An exposed patch of protein mixes two kinds of chemistry: greasy side chains that gain from being covered, and charged or polar groups that need new partners when they lose their water. A binder has to serve both at once. Here the patch belongs to a DUF1795 domain-containing protein from Chloroflexota, and the binder is a 93-residue minibinder. Every structure and binding outcome below is computed, and none has been measured.

Target: MARQGTPAFTGLVLHRDKKWRFKFWYPDGWHRFDLAPGHEGVLYAPEPGDYSTSFSVEAKDIGVKTQESDLDALKEGFLEGLKSLDGLQIEWQDAWVAGALIGLEAKYTFREGEATRKRWVRLLYEGSRQFHVVAQGSSPEEYDYWLPMLNEMMMTLQID

Starting binder: KLRIKINDVTSKDFKILEAFDDETGEDYLVIISYNEDDDDKDDVEVRVYEIDEETDRIYGDSYTFELKVEFSDDEDSLIKIAKKVLKELKEEE

Modelled complex:
């Protein structure tokens, strides 16, 4: 049975990464987790013991500068990478350029064991930096419940 | 006097600005976006948060404004929209 309404506004707290030069505002009371060894960034989740509903940003240097003319190739690679997900169903996708930023974006569901997850992903390129931004609900229903807060984190993400 | 900085790297659908009022010391996060159901893209939503710089926190929910202007990523247009909205916010207070 899906939850009713939306989560209450609890305030926002700034997350700032000086090395990778990004920031976003996350809901007060969410729990911070480091990414796996070898991956730089952060994950926030509303539940301390369950990362399946979460918002994360991973940053890395890909060793080459991206250009607007790379858009089609990057889009094809992004979509091809999604095909590895079990039971993938893409609700929509987009690829765009805004100033120096190249963005690849999709909302989709997929199976993880017995669970159906829902994700909103942005793969962002600025120069040689890549940002993998994931807003995920542990189920489509949990995604819908948390969407106002997931959207807030996504919309407040700034890359210098 | 408002000092406004536009984030250099933003989404295609919205722009983020930070505004600082030199006279009051108030700091604002301003998000300008268009309504995706608006075929003419002339219905712009502006959300404003008041930032507490001492704590790096936003305690209150956003103020929301809707304007009839064409959405543009032109810096002068974005700054004009932000100044208009922040002036209206201060006059309402």

Each candidate is built on the baseline, the best design so far, and compared with it. Swapped residues always belong to the binder, and the residues they touch to the target.

Problem: Binder Arg47, on strand 4, forms a salt bridge with target Glu152. Nearby Tyr49 hydrogen-bonds to that glutamate and rests on Leu12. Do Arg47 to Asn and Tyr49 to Val tend to improve or spoil predicted binding?

Solution: They spoil it badly, and no reliable pose emerges. Both side chains are shorter and asparagine is uncharged, so Glu152 probably loses its partners.

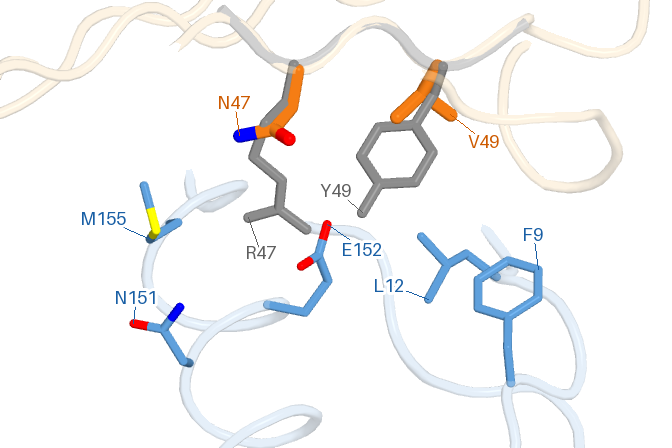
Arg47 to Asn and Tyr49 to Val, laid onto the earlier pose near target Leu12 and Glu152, with old side chains gray, new ones orange and target residues blue. The close-ups each come from a single predicted structure, whose polar contacts are dashed; the text follows the consensus of the predictions, so the two can differ.

Problem: On strand 5, binder Arg57 touches target Val13 and pairs with Asp28. Ile58 hydrogen-bonds to Leu12 backbone to backbone and lies against Leu12 and Trp25. What happens with Arg57 to Lys and Ile58 to Val?

Solution: Predicted binding falls steeply, and the binder's placement becomes uncertain. Lysine lacks arginine's broad hydrogen-bonding tip and valine is a carbon short of isoleucine, so either could unsettle this strand.

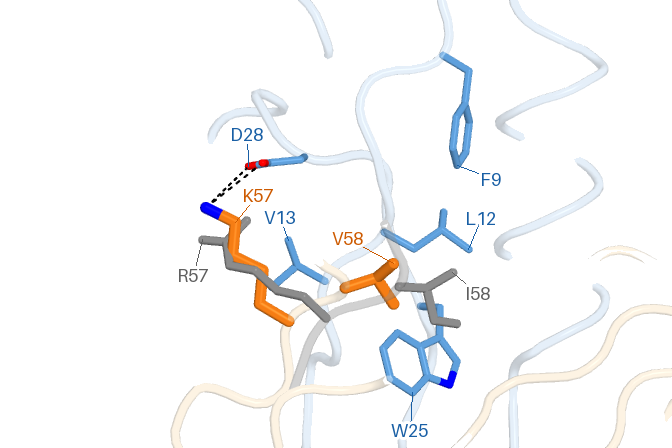
Arg57 to Lys and Ile58 to Val, with target Leu12, Val13, Trp25 and Asp28.

Problem: Binder Ser11, in a loop, only grazes target Trp96, Ala98, Leu101 and Arg122, while Phe14 on strand 2 covers Met155. Could Ser11 to Val and Phe14 to Leu boost binding?

Solution: Yes, a gain is predicted, and this becomes the baseline. Val11 settles against Trp96 and Arg122, and the new leucine still covers Met155. A greasy side chain plausibly suits the tryptophan better than a hydroxyl, though neither swap is tested alone.

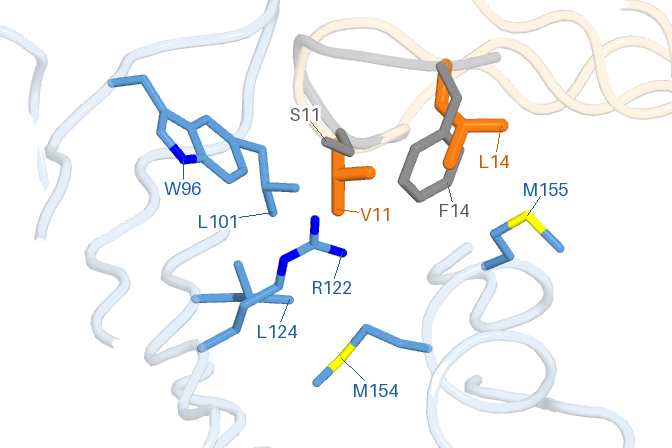
Ser11 to Val and Phe14 to Leu, with target Trp96, Arg122 and Met155.

Problem: Binder Ile16, on strand 2, touches target Gln158. Asp56, on strand 5, leans on the target's Leu14 and bonds to its backbone. Do Ile16 to Met and Asp56 to Asn make a weaker binder?

Solution: Yes, a much weaker one by prediction. Asn56 keeps the old contacts and Met16 touches both Thr156 and Gln158, but binder Asn7 loses its hydrogen bond to Gln158. The longer methionine may disturb that bond.

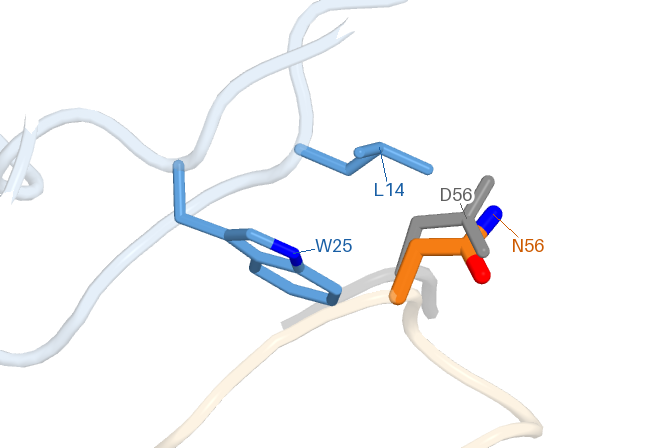
Asp56 to Asn, with target Leu14 and Trp25.

Problem: Neither binder Asp13, in a loop, nor Leu78, in the helix, makes lasting contact with the target. Does a candidate with Asp13 to Gly and Leu78 to Val hold on more tightly?

Solution: Seemingly yes, according to the prediction, and both swaps enter the baseline. Neither new residue makes steady contact, but binder Ile31 now reaches target Thr156, while Val11 lets go of Arg122. The contacts leave the gain unexplained; glycine may let the loop bend more easily.

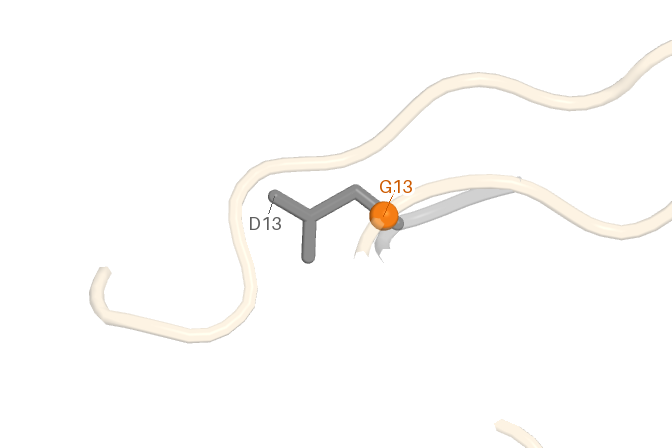
Asp13 to Gly, with no target residue close enough to draw.

Problem: Binder Ile6, on strand 1, has no steady target contact, and loop residue Thr10 just brushes Ala98 and Leu101. Does a candidate with Ile6 to Leu and Thr10 to Arg outperform the baseline?

Solution: No, it is predicted to underperform by far. Leu6 stays clear of the target. Arg10 lies against Trp96 and Ala98, but binder Val11 loses Trp96, Val9 loses Glu126 and Ile31 loses Thr156. The bulky arginine may displace its loop neighbors.

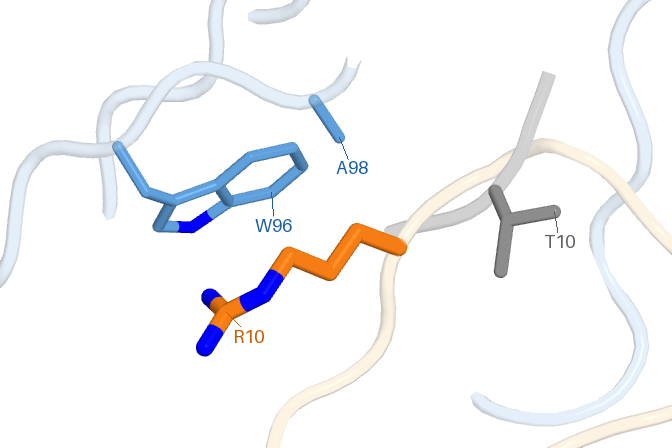
Thr10 to Arg, with target Trp96 and Ala98.

Problem: Binder Arg57 still meets target Val13 and Asp28, and Ile58 meets Leu12 and Trp25. Do Arg57 to Lys and Ile58 to Ala tend to help or hurt?

Solution: They hurt predicted binding greatly, leaving no trustworthy pose. As with the valine version, weaker charge pairing and thinner greasy cover are both plausible causes.

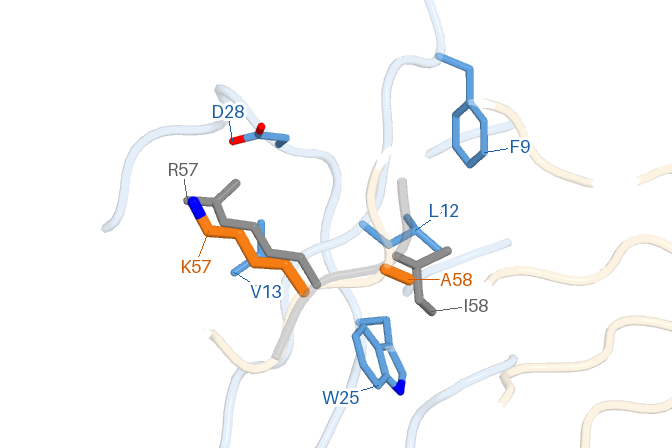
Arg57 to Lys and Ile58 to Ala, with target Leu12, Val13, Trp25 and Asp28.

Problem: Binder loop residue Val9 nestles among target Leu101, Glu126 and Ile159, and Ile58 covers Leu12 and Trp25. What happens with Val9 to Leu and Ile58 to Ala?

Solution: Predicted binding decreases. Leu9 trades Leu101 for Asp160, arguably a poorer neighbor for a greasy group. Ala58 keeps the backbone bond and both contacts with less bulk, so shrinking position 58 does not always erase the pose.

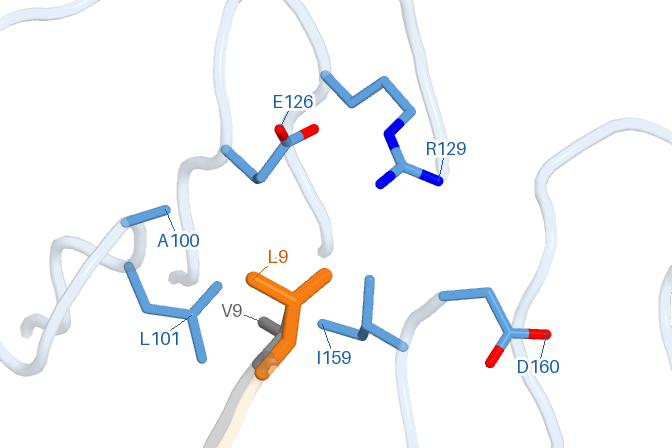
Val9 to Leu, with target Leu101, Glu126, Ile159 and Asp160.

Problem: Binder Asp61, in a loop, touches target Phe9 and sits near the like charge of Glu152, while Ile58 lies on Leu12 and Trp25. Could Ile58 to Val and Asp61 to Phe boost binding?

Solution: No, a large drop is predicted, with no dependable pose. Any relief from charge repulsion seems outweighed by the smaller valine, the bulky ring, or both.

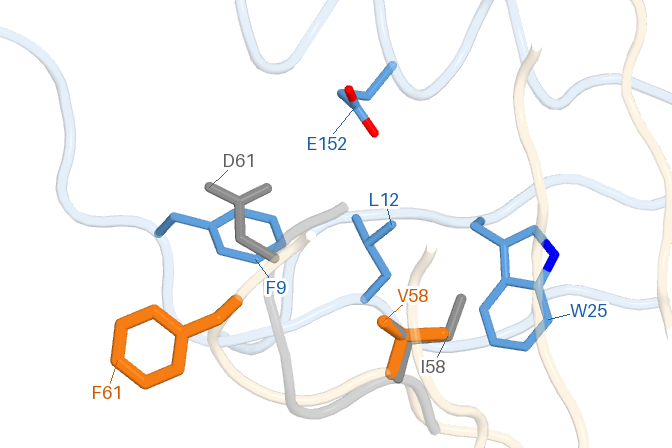
Ile58 to Val and Asp61 to Phe, with target Phe9, Leu12, Trp25 and Glu152.

Problem: Binder Glu18, on strand 2, forms a salt bridge with target Lys23, and Ile58 contacts Leu12 and Trp25. Do Glu18 to Asp and Ile58 to Ala weaken the binder?

Solution: Yes, it is predicted to be far weaker. Asp18 hardly reaches Lys23, and Ala58 keeps Leu12 but loses Trp25. Both side chains may simply be too short.

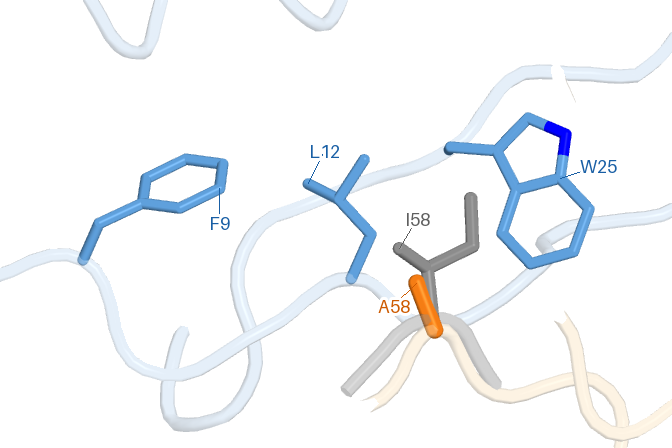
Ile58 to Ala, with target Phe9, Leu12 and Trp25.

Problem: Binder loop residue Lys12 pairs with target Asp94 and lies along Trp96. Tyr49 touches the target's Leu12 and hydrogen-bonds to Glu152. Does a candidate with Lys12 to Glu and Tyr49 to Phe grip more tightly?

Solution: Seemingly not; its modelled grip loosens sharply. Glu12 loses the salt bridge and only skims Trp96, while Phe49 keeps Leu12 but has no hydroxyl for Glu152. Binder Arg47 regains its bridge to Glu152, absent in this baseline, which apparently cannot make up for these losses.

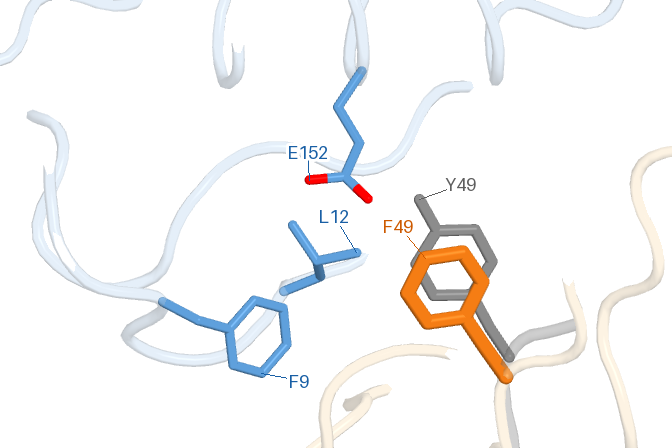
Tyr49 to Phe, with target Phe9, Leu12 and Glu152.

Problem: Binder Asn7 hydrogen-bonds to target Gln158, and Gly60, in another loop, faintly touches Phe9. Does a candidate with Asn7 to His and Gly60 to Pro outperform the baseline?

Solution: No, it falls far behind in the prediction. His7 preserves the hydrogen bond. Pro60 presses on target Leu12, while binder Tyr49 loses its packing against Leu12 and Glu152. The rigid proline may crowd the tyrosine out.

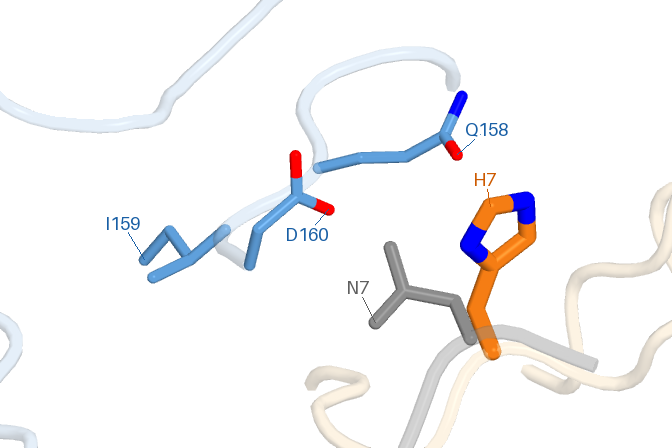
Asn7 to His, with target Gln158, Ile159 and Asp160.

Problem: Binder Asp56 and Ile58 make backbone bonds to the target's Leu14 and Leu12, and Ile58 also touches Trp25. Do Asp56 to Gly and Ile58 to Asp tend to improve or spoil binding?

Solution: They are predicted to spoil it severely, and no clear pose remains. Glycine probably loosens the strand, and aspartate would put a charge against greasy side chains.

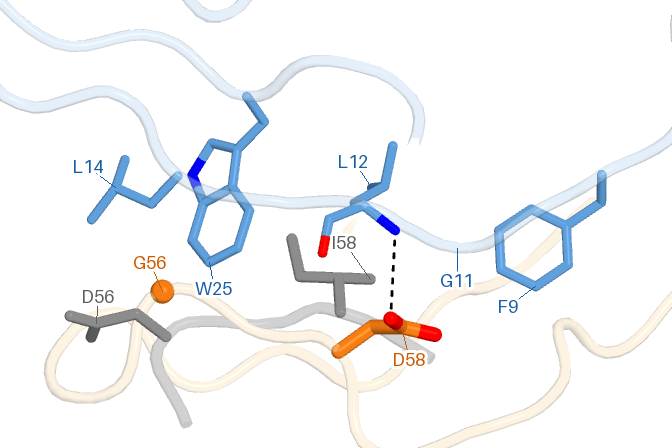
Asp56 to Gly and Ile58 to Asp, with target Leu12, Leu14 and Trp25.

Problem: Binder Lys12 meets target Asp94 and Trp96, and Asp61 touches Phe9 near Glu152. What happens with Lys12 to Tyr and Asp61 to Leu?

Solution: Computed binding decreases. Tyr12 keeps Trp96, Leu61 keeps Phe9 without the repulsion, and binder Arg47 pairs with Glu152. The lost salt bridge to Asp94 is the likeliest cost.

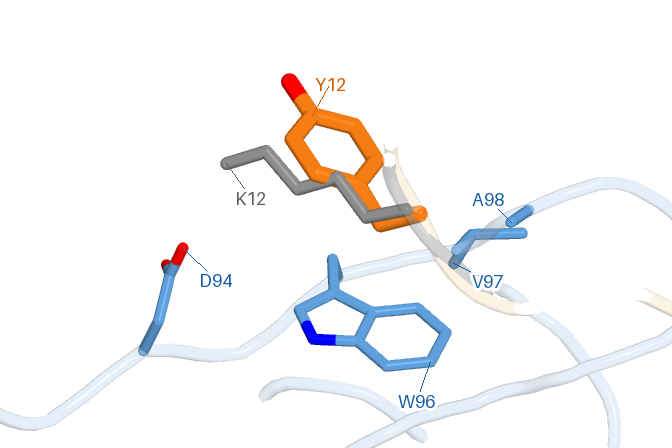
Lys12 to Tyr, with target Asp94 and Trp96.

Problem: Binder Lys12 bridges to target Asp94 beside Trp96, and Arg47 rests on Met155 in this baseline. Could Lys12 to Glu and Arg47 to Glu boost binding?

Solution: No, predicted binding drops heavily. Neither glutamate makes steady contact, probably because Asp94 and Glu152 repel them. The pose shifts, and binder Asn7 and Ile16 lose their hydrogen bond and packing, respectively, with Gln158.

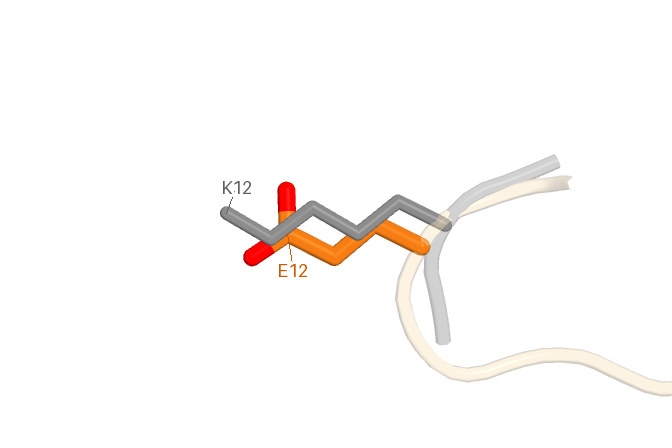
Lys12 to Glu, with the old binder laid onto the new pose and no target residue close enough to draw.

The best design carries Ser11 to Val, Asp13 to Gly, Phe14 to Leu and Leu78 to Val. It is predicted to bind far better than the start, with a confidently modelled interface.

Final binder: KLRIKINDVTVKGLKILEAFDDETGEDYLVIISYNEDDDDKDDVEVRVYEIDEETDRIYGDSYTFELKVEFSDDEDSVIKIAKKVLKELKEEE

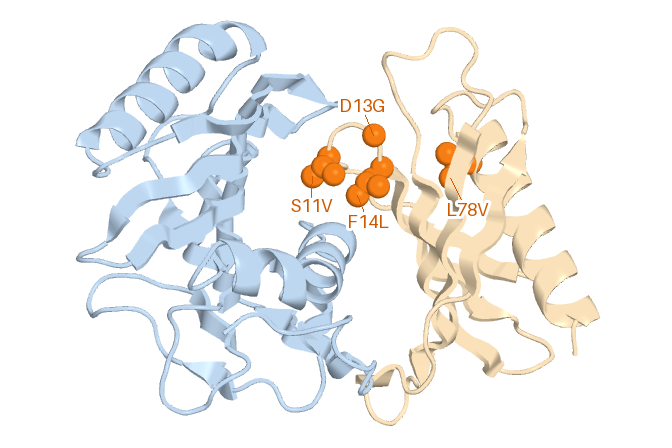
The final complex, with the target pale blue, the binder pale orange and the changed side chains as orange spheres.

Since swaps come in pairs, lessons about single positions are inferences. The predictions favor a binder strand paired through positions 56 and 58 with the backbone of target Leu14 and Leu12, with a full-sized isoleucine at 58 over Leu12 and Trp25. They also favor compact greasy side chains: binder Val9 by target Leu101 and Ile159, Val11 on Trp96, and the binder's Leu14 and Ile31 on Met155. Flexible Gly13 accompanies a gain without steady contact of its own.

Around these, the favored polar pairs are binder Lys12 with target Asp94, Glu18 with Lys23, Arg57 with Asp28, Tyr49 with Glu152 and Asn7 with Gln158. The predictions disfavor candidates that shrink position 58, shorten these polar partners, put acids at 12 or 47, or add bulk at 10 or 60 at the expense of existing contacts.